The target is sporulation protein YabP from Brockia lithotrophica.

Target sequence: MVANAGHELALKGRKYLAVSGVVKVDRFDDEEFLVETGEGYLLIRGEGLTLRHLDVEVGDIAIEGRIDEMLYLEEGPGRERRGLFGKLFG

Starting binder: SSSARESMISVGRYAIKYLNKVADEDLDEERAEKIKEGLKELEELEDLEEIIEVIDKLKEVLAEVDDEDVKVGKQILELYKRAVKEEMEARAQ

This is the structural model for those sequences.
Amino acid sequence: MVANAGHELALKGRKYLAVSGVVKVDRFDDEEFLVETGEGYLLIRGEGLTLRHLDVEVGDIAIEGRIDEMLYLEEGPGRERRGLFGKLFG
Amino acid sequence: SSSARESMISVGRYAIKYLNKVADEDLDEERAEKIKEGLKELEELEDLEEIIEVIDKLKEVLAEVDDEDVKVGKQILELYKRAVKEEMEARAQ
């Protein structure tokens, strides 16, 4: 209902990251989360990452662990550009 | 190589990993056994409709548990179910 109330990040002690305005979670594991937000794709990298909160209806997540990077990706979600991500990250 | 397929695989792997931990740490023995059995089924199934049925069964096992880590687990299962449905829609096109 409040579709674009805003995308926000709250990082506490580099160990807890709350993210709002999440439209979709594309991929995640204990070192990487890739989420789609109203402001674009957000890549979160770290170690020992785990979900501490998830509400798929509201679009809220909270990640706990060592947060190393938070990067907004300019290229967007195109399937053709997925190959470019593979080369950059793999 | 479908983006929906890759997302479904990624979310499914995480769900299985997370819920194995929940079963080991946060559930009574009876529920933990039921969760472990369902997770083994998810690892072996290829039929998307059967995967959804197992996801729903796992959510039912966890439905009455009032625990913060279990609440997250139920949300992860819902995310997994949505990813499976997106892959089903992609295959229908």

All structures and binding effects described here are predicted by computation, not measured experimentally.

## Candidate 1

S10F/E78L replaces binder Ser10, which lies against target Arg27 and hydrogen-bonds to the Phe28 backbone, and binder Glu78, which touches target Val56 near the like-charged Glu57. The candidate scores below the starting design, which remains the incumbent. Phe10 keeps the Arg27 contact but loses the hydrogen bond, and Leu78 only grazes Val56. Either loss may outweigh the relief of charge repulsion.

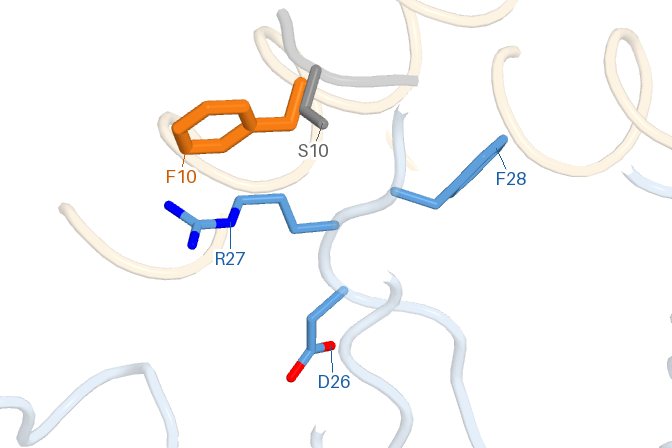
S10F near target Asp26, Arg27 and Phe28, with the old side chain gray, the new one orange and the target blue. Throughout, dashed lines are the polar contacts of just the one model drawn; the description keeps to bonds found in a majority of the models.

## Candidate 2

S10V/V72Y changes the same serine in helix 1, along with Val72 in helix 4, which rests on target Leu51 and Arg52. The candidate is a far poorer predicted binder and cannot be placed reliably. Valine lacks serine's hydroxyl, and tyrosine may be too bulky for this site.

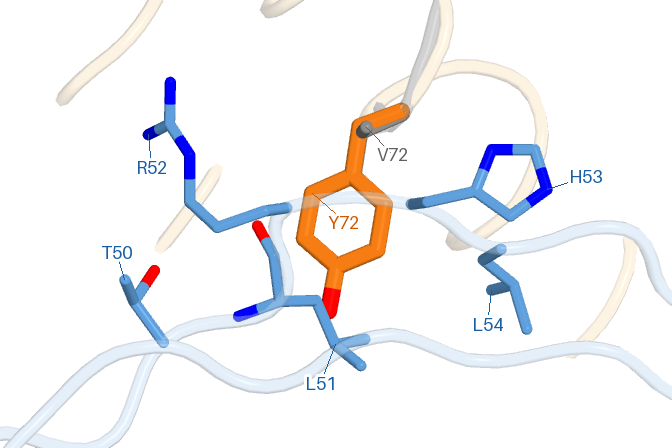
V72Y overlaid on the incumbent's pose, near target Leu51, Arg52 and His53.

## Candidate 3

E6Q/Y14F/E78W alters binder Glu6, which has no regular partner, Glu78 beside target Val56, and Tyr14. This tyrosine contacts target Phe28, Asp29 and Leu51 and hydrogen-bonds to the Leu51 backbone. Weaker binding is expected, and the pose is uncertain. Removing the tyrosine hydroxyl is one plausible cause.

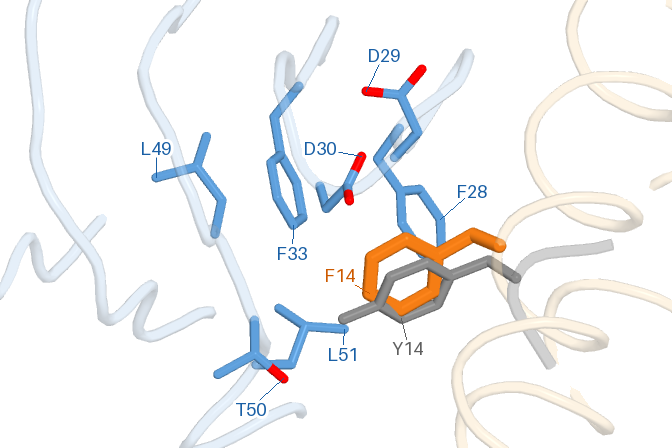
Y14F near target Phe28, Asp29 and Leu51.

## Candidate 4

E6F/I76R changes the binder's unengaged Glu6 and its Ile76, which sits against target Leu51. The pair is predicted to destabilize the complex greatly, and no reliable pose emerges. Arginine may place a charge where leucine needs a nonpolar neighbor.

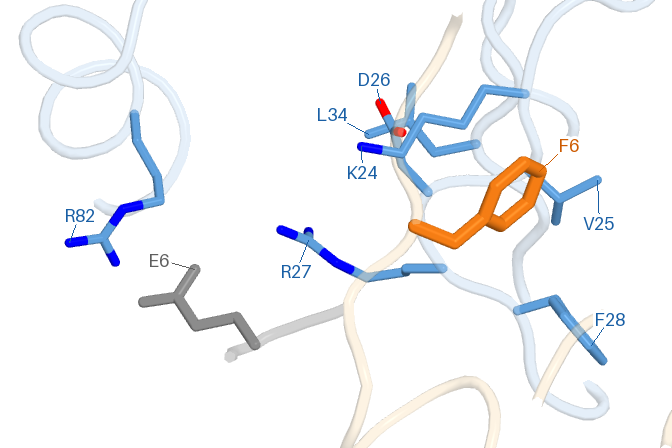
E6F overlaid on the incumbent's pose, near target Asp26 and Arg27.

## Candidate 5

A4V/E6F/I76R repeats those mutations and adds one at binder Ala4, which makes no consistent target contact. This candidate scores far below the incumbent, again without a dependable pose. Val4 does not rescue the other two mutations.

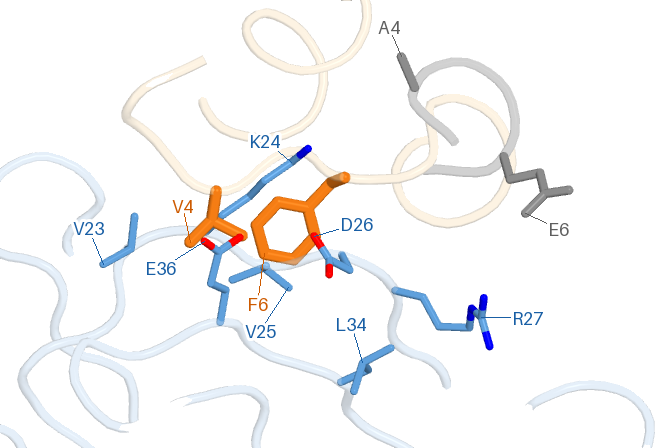
A4V/E6F overlaid on the incumbent's pose, near target Lys24, Asp26 and Arg27.

## Candidate 6

A4S/Y14F/L79A changes binder Ala4, the hydrogen-bonding Tyr14, and Leu79, which meets target Val25, Phe28 and Val56. The result is expected to be a much weaker binder, with its placement unresolved. Alanine probably leaves this hydrophobic patch underfilled, and the tyrosine hydroxyl is gone as well.

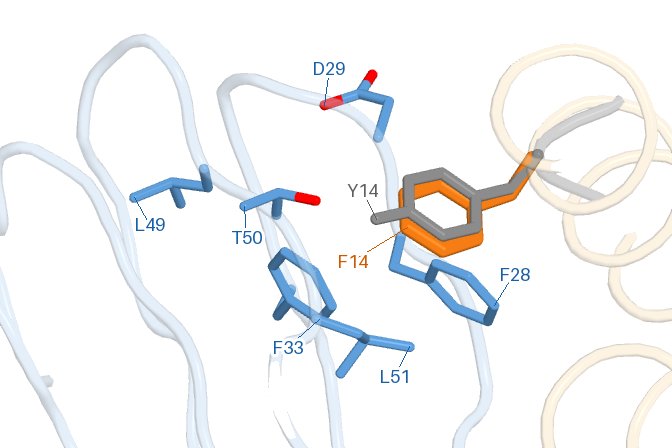
Y14F overlaid on the incumbent's pose, near target Phe28, Asp29 and Leu51.

## Candidate 7

E6K/L79K/R82E replaces binder Glu6, Leu79 on the hydrophobic patch, and Arg82, which touches target Val56 and forms a salt bridge with Glu57. A large destabilization is predicted, and the pose is unreliable. Lys79 would bring a charge among nonpolar groups, while Glu82 could repel Glu57.

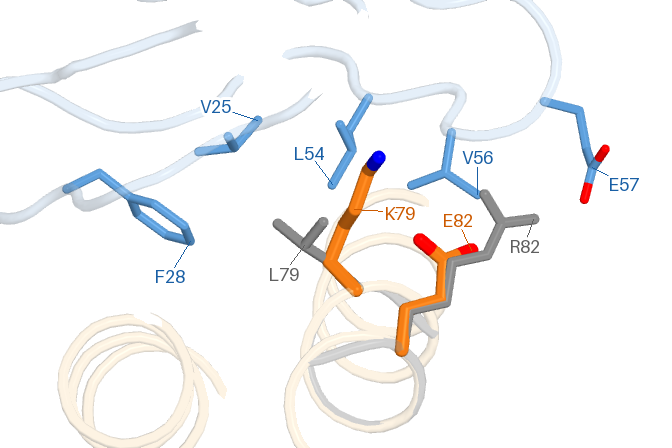
L79K/R82E overlaid on the incumbent's pose, near target Val25, Phe28, Val56 and Glu57.

## Candidate 8

V11H/L79M changes two binder residues that contact target Phe28, with Leu79 also touching Val25 and Val56. The candidate is a better predicted binder and becomes the incumbent. His11 keeps Phe28 and adds a hydrogen bond to the Val25 backbone, while Met79 retains leucine's partners and reaches Leu54 too. Both the polar anchor and the flexible nonpolar chain may contribute.

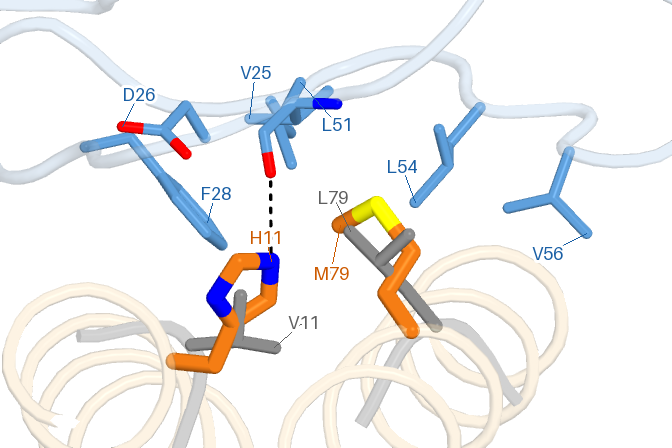
V11H/L79M near target Val25, Phe28, Leu54 and Val56.

## Candidate 9

S3R/V72I/Q75G alters binder Ser3, which has no regular partner, Val72, now against target Leu51, Arg52 and His53, and Gln75. The glutamine touches target Leu54 and hydrogen-bonds to the Val56 backbone. The candidate scores above the incumbent and replaces it. Arg3 brushes target Asp26, Pro77 and Gly78, Ile72 holds Leu51 and Arg52, and Gly75 gives up the hydrogen bond and most contact. These contacts do not readily explain the gain.

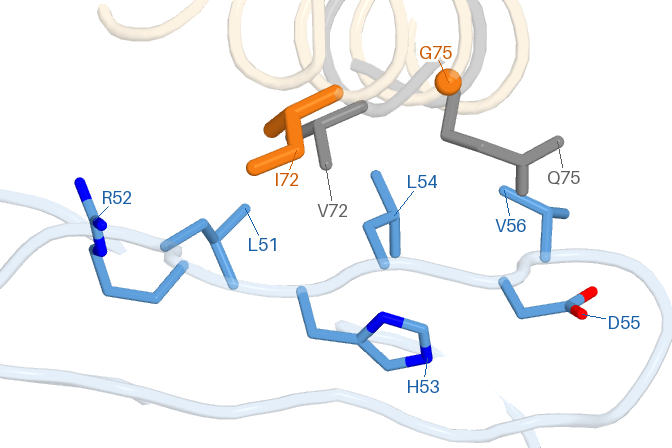
V72I/Q75G near target Leu51, Arg52, Leu54 and Val56.

## Candidate 10

Y18R/I72F/M79Y replaces binder Tyr18, which skims target Thr50 and Leu51, Ile72 against Leu51 and Arg52, and Met79 on the hydrophobic patch. Binding is expected to be much weaker, and no trustworthy pose is found. Two new aromatic rings may crowd helix 4 away from the target.

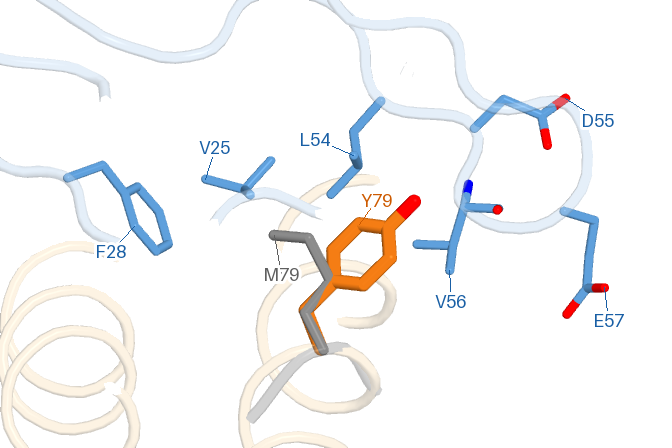
M79Y overlaid on the incumbent's pose, near target Val25, Phe28, Leu54 and Val56.

## Candidate 11

I72V/R82E/E86W shortens binder Ile72, beside target Leu51 and Arg52, and replaces Arg82 and Glu86, which pair with target Glu57 and Lys24 respectively. These mutations are predicted to destabilize the complex. Val72 touches Leu51 and His53, Glu82 finds no lasting partner, and Trp86 merely grazes Lys24. Losing both salt bridges is a likely cost.

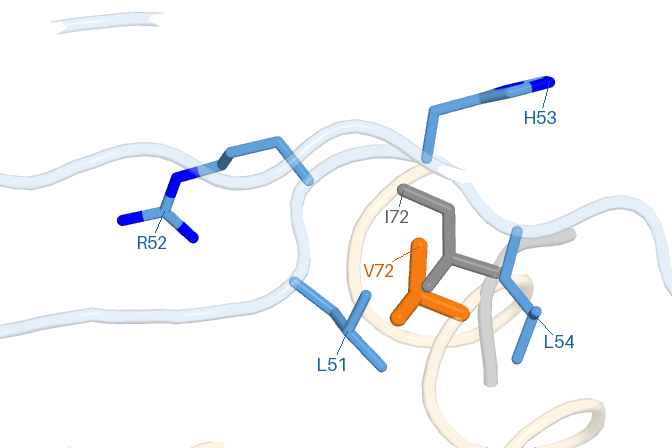
I72V near target Leu51, Arg52 and His53.

## Candidate 12

E6R/I9E/D26N changes binder Glu6, which in this incumbent forms a salt bridge with target Arg27, and binder Ile9 and loop residue Asp26, neither of which engages the target. The candidate is expected to be a stronger binder, and all three mutations are carried forward. Arg6 now sits near the like-charged Arg27, while Glu9 and Asn26 make no consistent target contact, so the contacts leave the improvement unexplained.

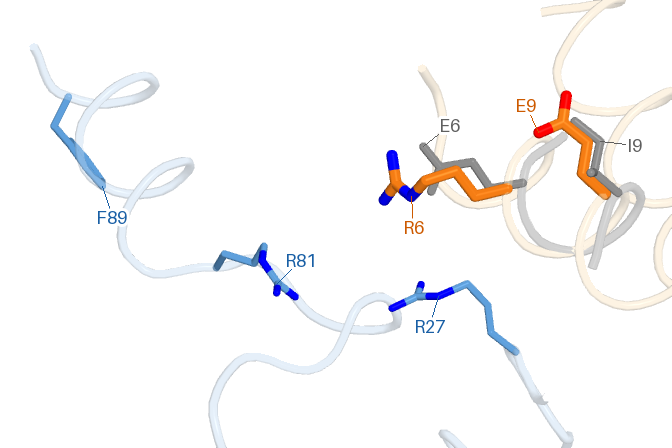
E6R/I9E near target Arg27, Arg81 and Phe89.

## Candidate 13

K17R/Y18F/I72E alters binder Lys17, paired with target Asp30, Tyr18, lightly touching Thr50 and Leu51, and Ile72, against Leu51, Arg52 and His53. The candidate scores far below the incumbent. The pose shifts, Arg17 and Phe18 disengage, and Glu72 lies near the like-charged target Asp55. Binder Arg3 and His11 lose their hydrogen bonds to the target backbone, and Tyr14 trades Asp29 for closer contact with Leu51. A carboxylate at a nonpolar site may drive the shift.

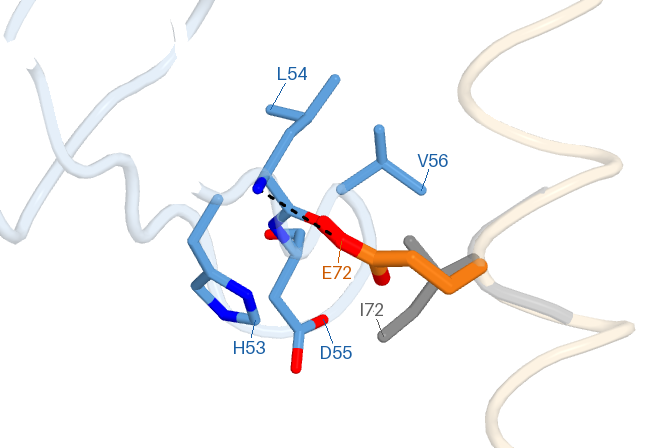
I72E near target His53, Leu54 and Asp55, with the earlier binder overlaid on the new pose.

## Candidate 14

R6I/I72M replaces binder Arg6, near target Arg27, and Ile72, against Leu51, Arg52 and His53. The outcome is a poorer predicted binder. Ile6 rests on Arg27 and Met72 extends to Leu54, but binder Arg3 loses its hydrogen bond to the Pro77 backbone and Lys17 its salt bridge to Asp30. The local gains may come at the expense of the overall fit.

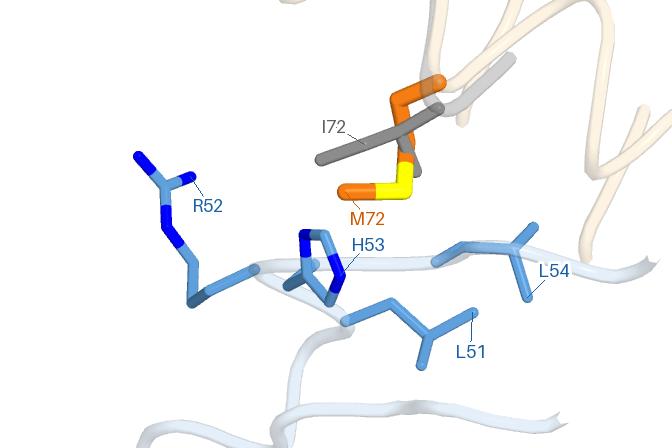
I72M near target Leu51, Arg52, His53 and Leu54.

## Candidate 15

I35V/A63V changes residues in binder helices 2 and 3 that make no regular target contact. The candidate scores about level with the incumbent, which is retained. Neither valine engages the target, and a new hydrogen bond from binder Arg3 to target Tyr41 brings no evident benefit.

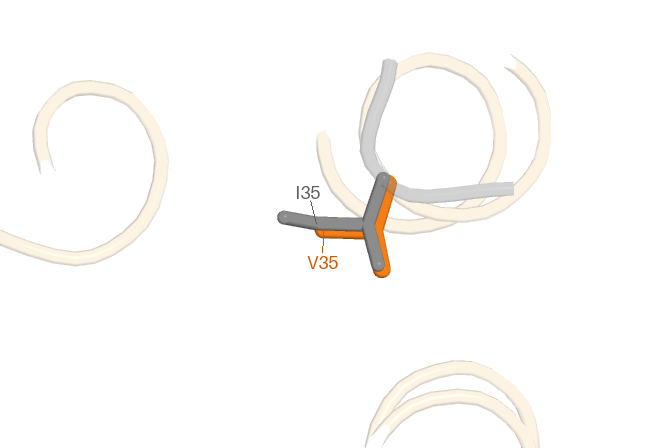
I35V, with no target residue close enough to be drawn.

## Candidate 16

R6E/R82Y/E86D alters binder Arg6 near target Arg27, Arg82, now only brushing Val56, and Glu86, paired with Lys24. The candidate is expected to be a weaker binder. Glu6 does not recover its salt bridge, Tyr82 still only brushes Val56, and Asp86 keeps Lys24. Elsewhere, binder Arg3 and Tyr14 lose their hydrogen bonds to the target backbone and Met79 loses Val56, which may account for the decline.

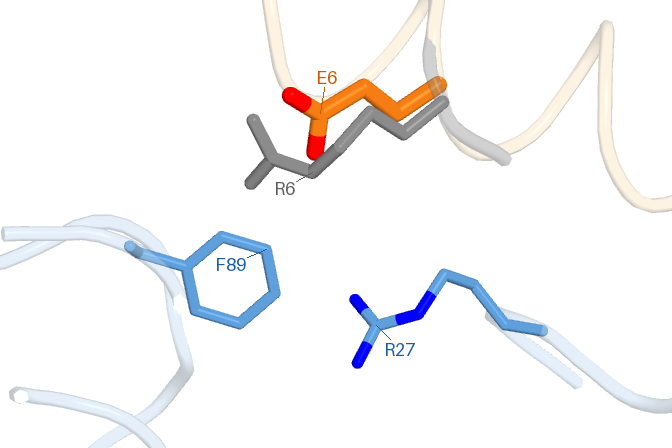
R6E near target Arg27 and Phe89.

## Candidate 17

A63V/D69W changes the binder's unengaged Ala63 and its Asp69, which forms a salt bridge with target Arg52. Predicted binding is essentially unchanged, and the incumbent stays. Val63 remains clear of the target, Trp69 lies against Arg52, and binder Glu68 takes over the salt bridge. Binder Tyr18 gains a hydrogen bond to the Leu51 backbone while Arg3 loses its bond to Pro77, so gains and losses appear to cancel.

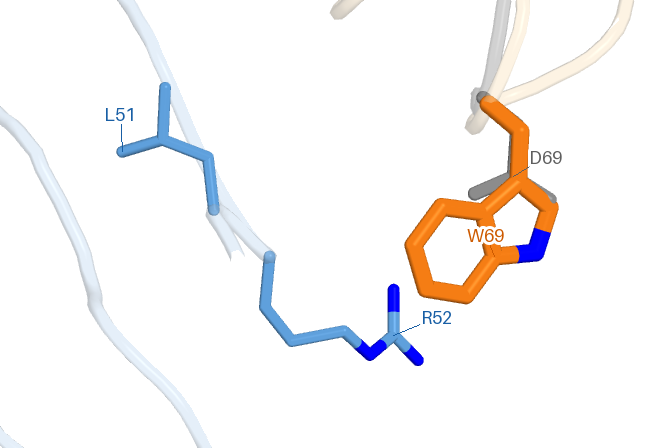
D69W near target Leu51 and Arg52.

## What the predictions favor

Candidate 12 is the best design overall. It carries S3R/E6R/I9E/V11H/D26N/V72I/Q75G/L79M, has a confidently modelled interface and scores far above the start.

Final binder: SSRARRSMESHGRYAIKYLNKVADENLDEERAEKIKEGLKELEELEDLEEIIEVIDKLKEVLAEVDDEDVKIGKGILEMYKRAVKEEMEARAQ

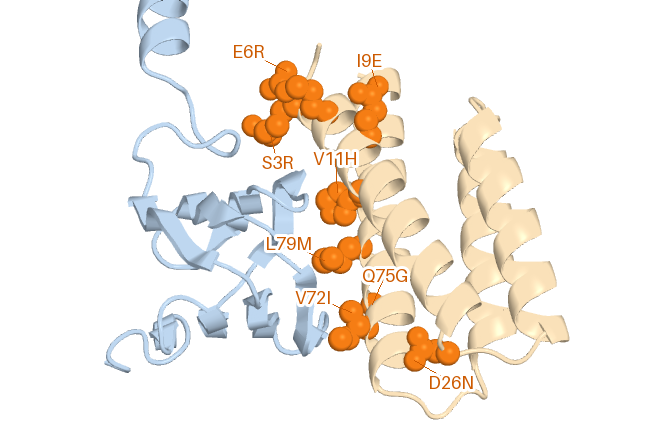
The final complex, with the target pale blue, the binder pale orange and side chains that differ from the start as orange spheres.

On binder helix 1, the predictions favor side chains that can hydrogen-bond to the target backbone: Arg3 to Pro77, Ser7 to Asp26, Ser10 to Phe28, His11 to Val25 and Tyr14 to Leu51. His11 and Tyr14 also lay their rings against Phe28.

On helix 4, they favor medium-sized aliphatic residues: Ile72 and Ile76 against target Leu51, and Met79 across Val25, Phe28, Leu54 and Val56. Salt bridges from binder Lys17, Asp69 and Glu86 to target Asp30, Arg52 and Lys24 flank this core, although Asp69 appears replaceable. Binder position 6 accepts arginine despite the nearby target Arg27.

The predictions disfavor charges at binder positions 72, 76 and 79, aromatic rings at 72 and 79, alanine at 79, glutamate at 82, and loss of the Ser10 or Tyr14 hydroxyl. Because every candidate combines mutations, these preferences for individual positions remain inferences.